Side-chain substitutions in a minibinder against a Mov34/MPN/PAD-1 family protein

A leucine in a loop, with an asparagine and other polar residues close by, marks one side of the binding site on this target, a Mov34/MPN/PAD-1 family protein from Chitinophagaceae. The site also takes in helix, strand and another loop. All structures here were modelled, and computation, not experiment, decided whether each change strengthened, weakened or maintained binding.

Target sequence: MKFVNKETGLQLIISEELVLKIAGYGINNYPKEFGGLLLGRYTSDNKVVIVEDIILPQKYKSSKYCFERGSEGLKEILELKYNASPSLIYVGEWHTHPDGPADPSRTDIKAMSELANDKNVLITNPVLMILEIRKKDYKMALYFYYTNKLLQYHLSDKRKETIIREDSIDFPIKME

Starting binder: SIEEFKREVLDELRRILGDGEEGRELLAQAEREIEAYDEDSDDEEARVAINTIKFYALMMFYLER

Folding the sequences together gives this model.
Amino acid sequence: MKFVNKETGLQLIISEELVLKIAGYGINNYPKEFGGLLLGRYTSDNKVVIVEDIILPQKYKSSKYCFERGSEGLKEILELKYNASPSLIYVGEWHTHPDGPADPSRTDIKAMSELANDKNVLITNPVLMILEIRKKDYKMALYFYYTNKLLQYHLSDKRKETIIREDSIDFPIKME
Amino acid sequence: SIEEFKREVLDELRRILGDGEEGRELLAQAEREIEAYDEDSDDEEARVAINTIKFYALMMFYLER
């Protein structure tokens, strides 16, 4: 699946299989919020983020209204994923809104702003994936931090074709 | 050039990671890993790899604080 923000030209690639896996975690935790980290890689120009895996939290707080994860064990898992083949790094976060819209809350916006503006973190456009979860259904919205606000990726209407910009990266082009 | 890009990334990492013990260790790791790439490397592949090394080092530094 390919998503684009037309204002910036920034793109996100994620397989349908991974989206369904994430949604499955959200449905299994319904009616509580749940979430984790997004792992992936960037193209050489940093204009395309390829989301390829997730990390689930070891410790977290959740309810119908919030999700807060701890950082316990996170460094070790990130090191393991970095040293894997292919190497995967932090590219963002995901969480669910049970029976609620996939719009970012004020808290979500603040958390992403703090991450993106930290002088020690140069993830220029971290991803925020929010899933609206119902009992048997989900809706997904993909956001990224850009300058001082969250912008949204939208599903591209592109045909089945390989993205040429990433010579060494195989995009998950849907078989349709 | 790849050598210019390596220098730019390492300069940025030195500025951000600082002189603390944790920052020095992360910088040393990044320097060793970036060394694998030179003018004979595929330009696109090398730039992706060097960017990955940079983002990893910065995230690990963020988490250690």

The binder had 65 residues and three helices, with helix 3 supplying most of the interface. Each design was compared with the parent sequence, meaning the best one found up to that point. All substitutions were in the binder.

1. E33L replaced a helix 2 glutamate that lay against target Y82 and hydrogen-bonded to it. The substitution was predicted to be harmful. Leucine still touched Y82 but could not make the hydrogen bond, which probably explains the loss. Binder E12 also came away from target L122.

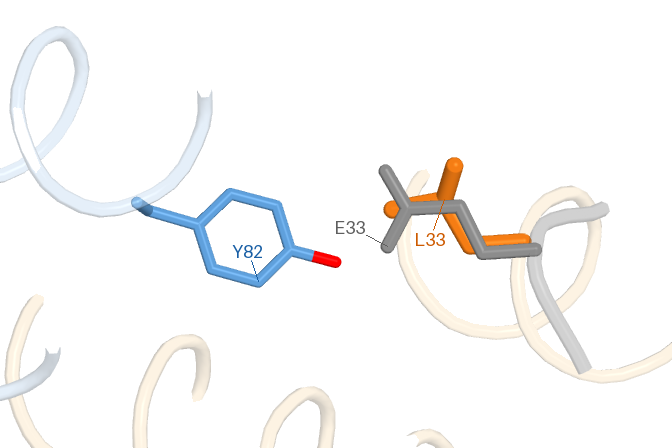
E33L beside target Y82, with the old side chain in gray, the new one in orange and the target in blue. In every panel, a dashed line is a polar contact in that particular model; the text counts only contacts that most of the models share.

2. M60D changed a helix 3 methionine that rested against target K75. This was predicted to be very harmful, and the model could not place the binder reliably. Aspartate might seem a natural partner for lysine, but the methionine was probably covering the lysine's hydrocarbon stem, a job that a short, charged side chain does poorly.

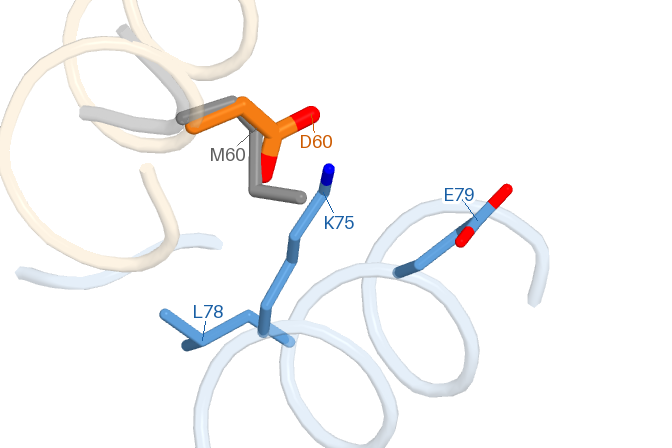
M60D, laid onto the parent pose, near target K75, L78 and E79.

3. E12K reversed the charge of a helix 1 residue touching target L122. The prediction was that this was harmless, with no gain either, so the parent sequence stayed. Lysine only grazed L122, suggesting that neither this contact nor the negative charge mattered much.

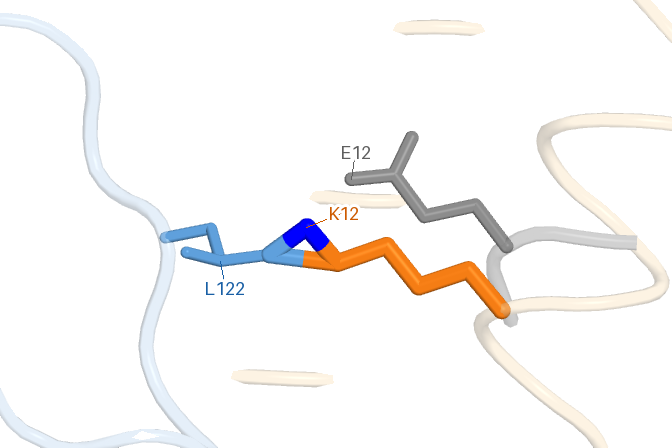
E12K next to target L122.

4. V48N/Y62M altered two helix 3 positions. V48 had touched target S44, while Y62 had spread across target L115, D118 and V121. Together they were predicted to be harmful. N48 met T43 and hydrogen-bonded to the S44 backbone, but binder E44 lost its hydrogen bond to S44, and M62 retained only V121. Losing the broad aromatic ring is a plausible cause, though neither substitution was tested alone.

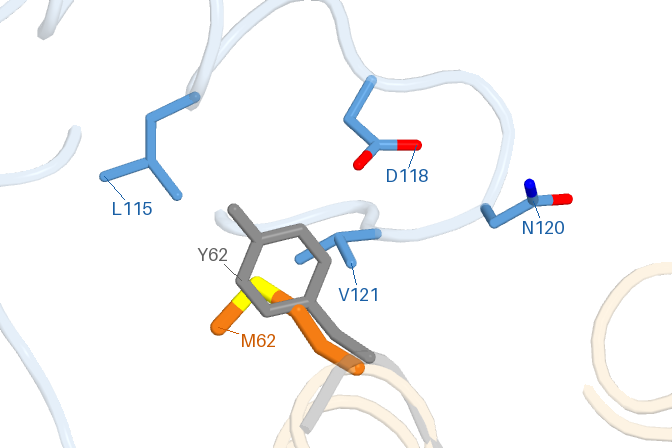
Y62M with target L115, D118, N120 and V121.

5. E12Y put an aromatic ring where glutamate had touched target L122. It was predicted to be severely harmful, leaving no trustworthy model of the complex. Tyrosine may have been too bulky here, although the original contact does little to explain so large an effect.

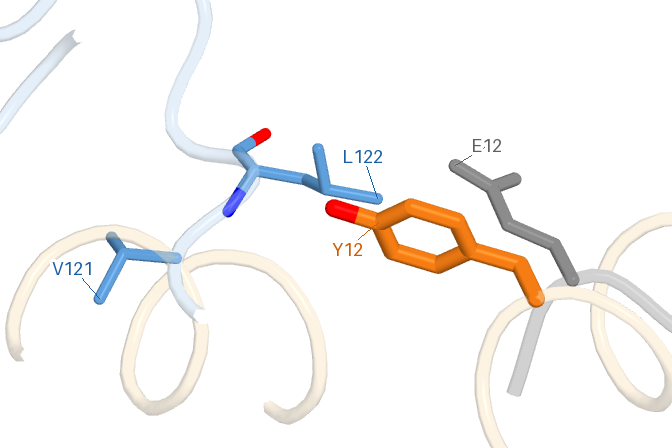
E12Y, overlaid on the parent pose, near target V121 and L122.

6. Y56F/M60H removed the hydroxyl from a helix 3 tyrosine lying against target E79 and Y82, and swapped the methionine on target K75 for histidine. The pair was predicted to be very harmful, and the binder's position became uncertain. Another polar replacement for M60 faring badly fits design 2, but Y56F may have contributed.

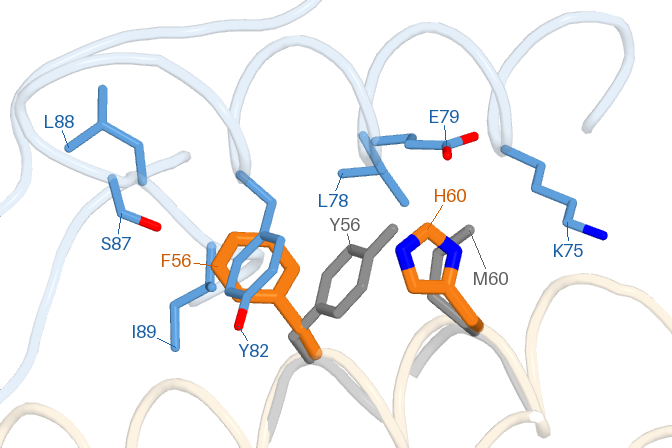
Y56F/M60H on the parent pose, with target residues including K75, L78, E79 and Y82.

7. L58A trimmed a helix 3 leucine that contacted target L122. This was predicted to be very helpful, and it became the parent sequence. Alanine still reached L122, and binder K54 now did too. Binder F55 gained target I123, M59 shifted from I123 to V121, and N51 lost its hydrogen bond to N46. The likely explanation is that leucine had crowded the target loop, and a methyl group let the surrounding residues settle against it.

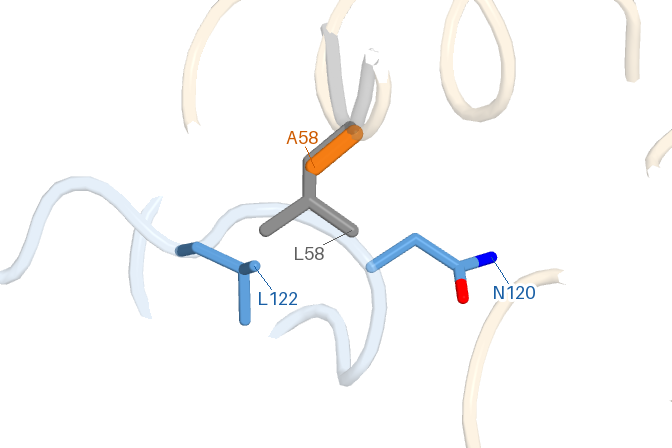
L58A facing target N120 and L122.

8. A58H placed an imidazole ring at the same position, where alanine touched target L122. The model rated it harmful to predicted binding. Histidine reached both N120 and L122, but the contacts of binder F55 with I123 and M59 with V121 disappeared. Both had arrived with alanine, which supports the idea that bulk here costs the neighbouring residues their fit.

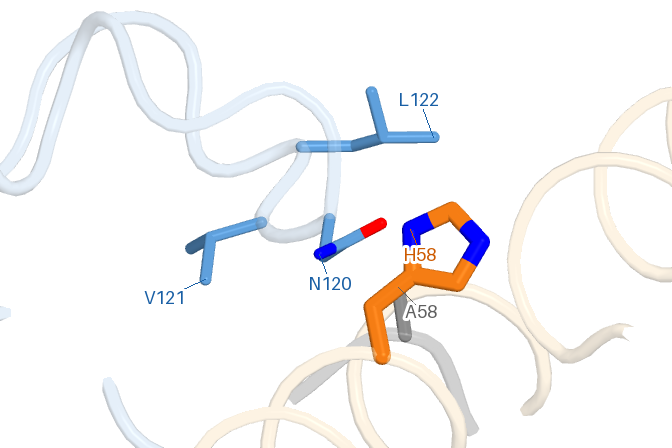
A58H with target N120, V121 and L122.

9. T52V/A58E exchanged a helix 3 threonine on target Y82 for valine, and the alanine on target L122 for glutamate. A very harmful effect was predicted, with no dependable binding arrangement. A larger, charged group at 58 would be expected to suit the leucine poorly, but the loss of the threonine hydroxyl cannot be ruled out as a cause.

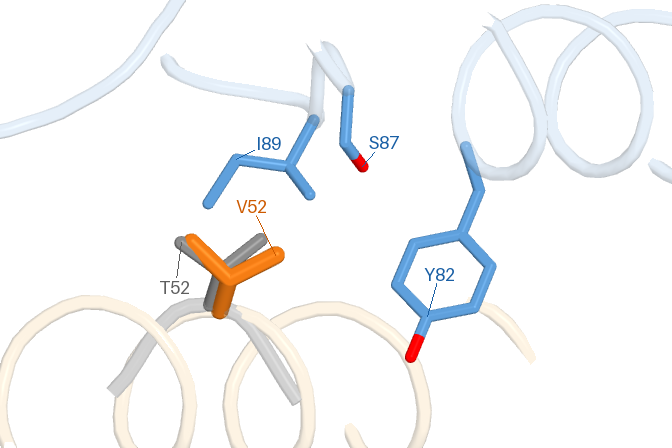
T52V near target Y82, S87 and I89.

10. E44D/M59F shortened a helix 3 glutamate touching target S44 and replaced the methionine that contacted target Y90 and V121. The combination was predicted to be helpful, and both substitutions entered the parent sequence. D44 stayed against S44, while F59 kept Y90 and traded V121 for L78. A phenyl ring plausibly filled the hydrophobic space between L78 and Y90 better, though the credit cannot be divided.

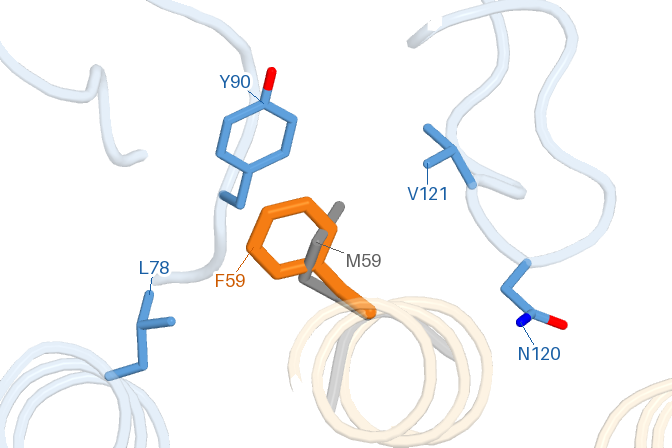
M59F among target L78, Y90, N120 and V121.

11. E12Y was made again on the updated parent sequence, where E12 still touched target L122. It was predicted to be harmful, though less so than before. Tyrosine contacted L122 and hydrogen-bonded to the K119 backbone, but binder I16 lost L122 and D44 lost S44. The new bond apparently did not repay the disturbance elsewhere.

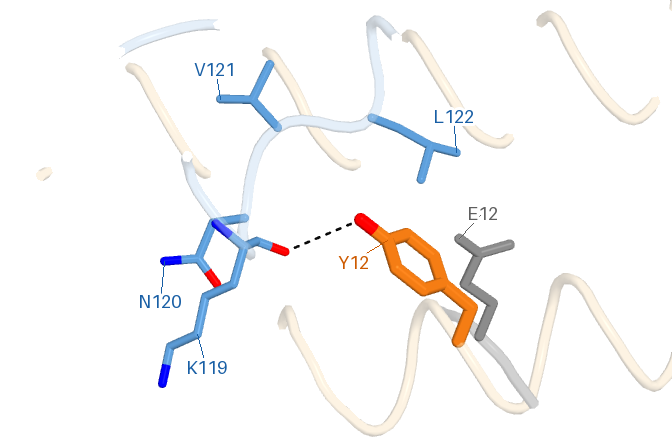
E12Y beside target K119, N120, V121 and L122.

12. I16V/D43E shortened a helix 1 isoleucine lying against target N120 and L122, and lengthened a helix 3 aspartate that had no persistent target contact. These were predicted to be helpful and were both carried forward. V16 gave up the isoleucine's packing and made a backbone hydrogen bond to N120, while E43 remained off the interface. Binder V48 gained target T43, Y56 gained I89 and A58 gained N120, although F55 lost N46. Less bulk beside the loop may again have improved the fit, but an indirect effect of D43E is possible.

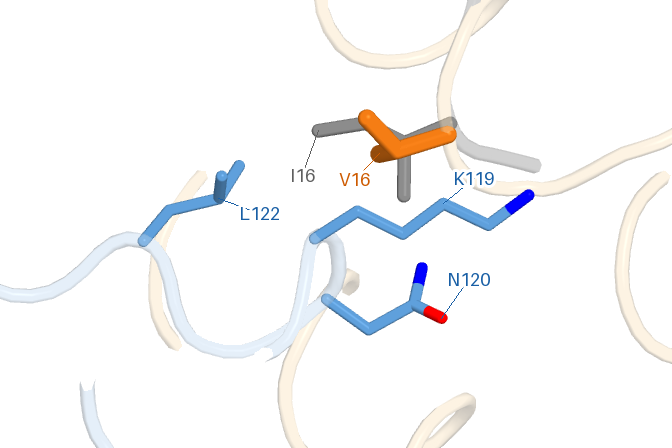
I16V with target K119, N120 and L122.

13. E64D shortened the glutamate at the end of helix 3, which lay against target K75 and formed a salt bridge with it. The change was predicted to be harmless but no improvement, and was not kept. Aspartate preserved both interactions, so either acid seemed to serve. Binder E22 also formed a salt bridge with K75, while Y56 lost I89.

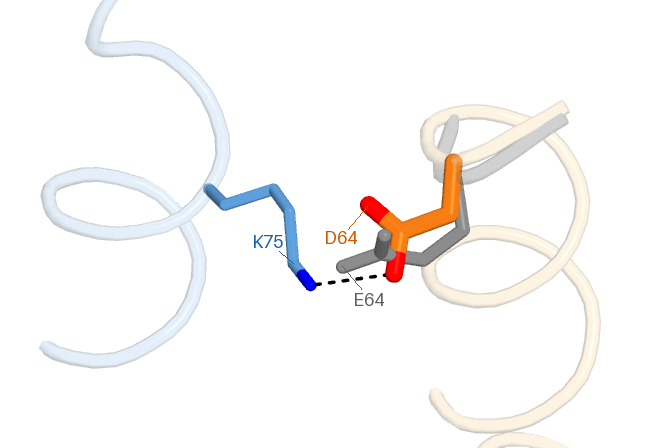
E64D next to target K75.

14. E33Q/Y56H neutralized the glutamate hydrogen-bonded to target Y82 and replaced the tyrosine contacting target E79, Y82 and I89. Predicted binding hardly moved, making the pair harmless, and the parent sequence was retained. Q33 kept the hydrogen bond, and H56 kept the tyrosine's partners while hydrogen-bonding to E79. Binder Q29 also bonded to E79, but L63 lost L74. Taken with design 1, this suggests that position 33 needed hydrogen bonding more than charge.

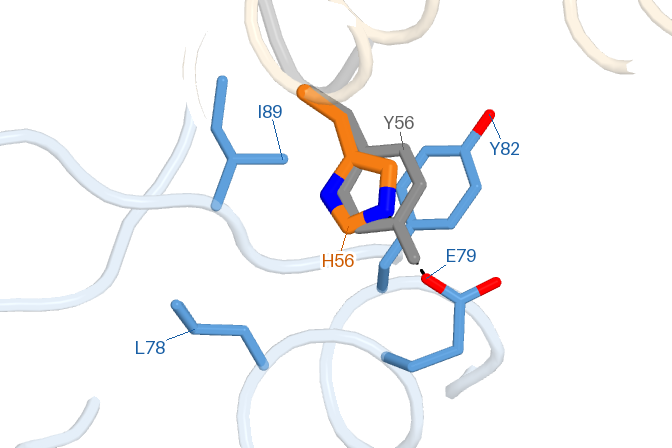
Y56H with target L78, E79, Y82 and I89.

15. N51H/F61Y changed two helix 3 residues: an asparagine that only brushed target S44 and N46, and a phenylalanine against target N120. They were predicted to be harmless, and neither was adopted. H51 lay against N46 and hydrogen-bonded to it, and Y61 stayed on N120. The added hydrogen bond may have brought little because such polar groups can bond to water instead.

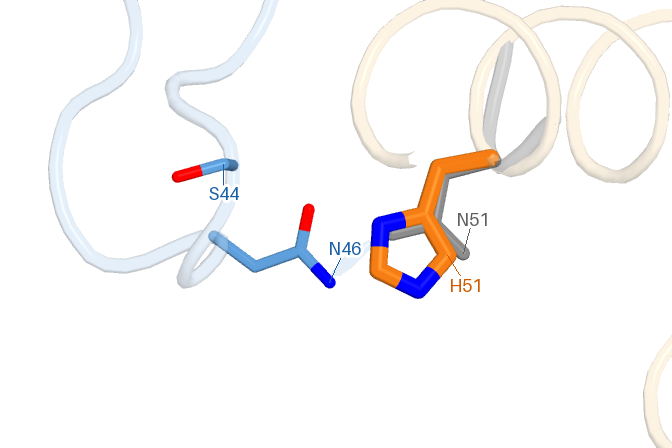
N51H near target S44 and N46.

16. A58V/L63R enlarged the alanine touching target N120 and L122, and put a charge in place of the helix 3 leucine on target L74. The result was predicted to be very harmful, and no convincing complex emerged. Branched valine may have crowded the loop, and arginine would be a poor match for L74, especially near the positive K75. Either could have been responsible.

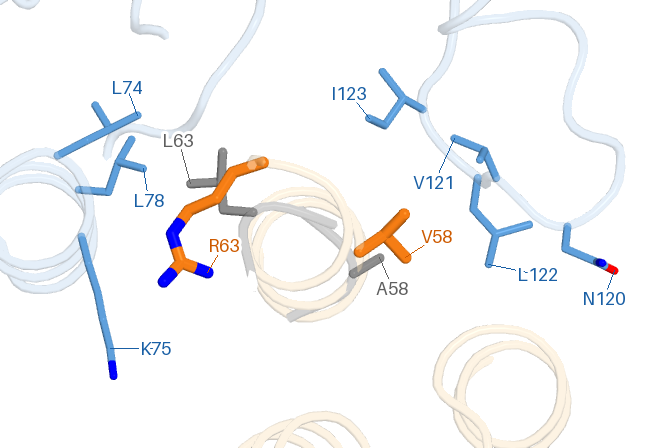
A58V/L63R with target residues including L74, K75, N120 and L122.

17. R47T/T52L replaced a helix 3 arginine that skimmed target S44 and the threonine resting on target Y82. This pair was predicted to be very harmful. The binder adopted a different pose, with T47 only grazing R41, Y42 and S44, and L52 scarcely reaching Y82. Leucine may not have fitted the space beside Y82, but position 52 was never changed alone.

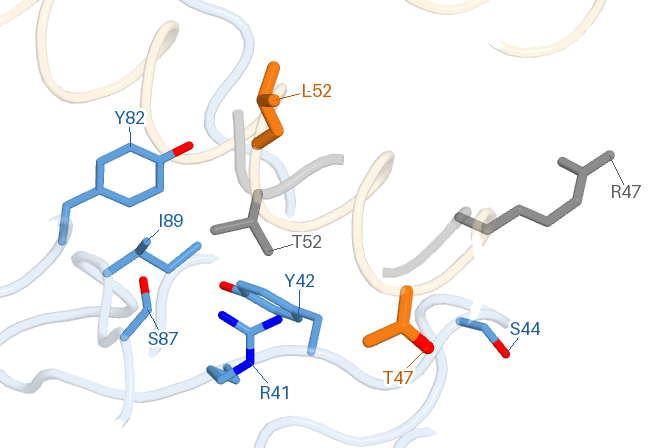
R47T/T52L with target residues including R41, Y42, S44 and Y82.

The best sequence overall was design 12, carrying I16V/D43E/E44D/L58A/M59F. It was predicted to bind far better than the starting binder, with a confidently modelled interface.

Final binder: SIEEFKREVLDELRRVLGDGEEGRELLAQAEREIEAYDEDSDEDEARVAINTIKFYAAFMFYLER

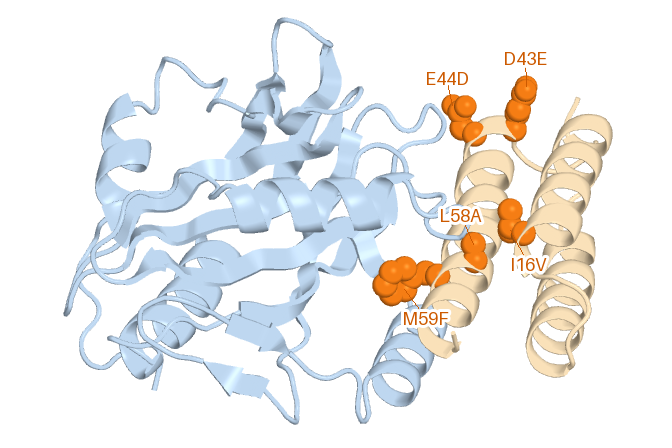
The final complex, with the target in pale blue, the binder in pale orange and side chains that differ from the start as orange spheres.

Against this target, the predictions favored a hydrophobic helix 3 face with room left for the loop carrying N120 and L122. Alanine at binder position 58 gave the clearest gain, and valine at 16 accompanied another. Larger side chains belonged around that small residue: F55 against target Y42, I89, L122 and I123, F59 against L78 and Y90, M60 against K75 and L78, Y62 across L115, D118, N120 and V121, and L63 against L74. At target Y82, the favored arrangement was threonine at binder position 52, tyrosine or histidine at 56, and a hydrogen-bonding glutamate or glutamine at 33. Either acid at 64 paired with target K75.

The predictions argued against bulk at 58, tyrosine at 12, leucine at 33 and aspartate at 60. Histidine at 60, methionine at 62, arginine at 63 and replacements for T52 were also suspect, though each was tested only alongside another substitution.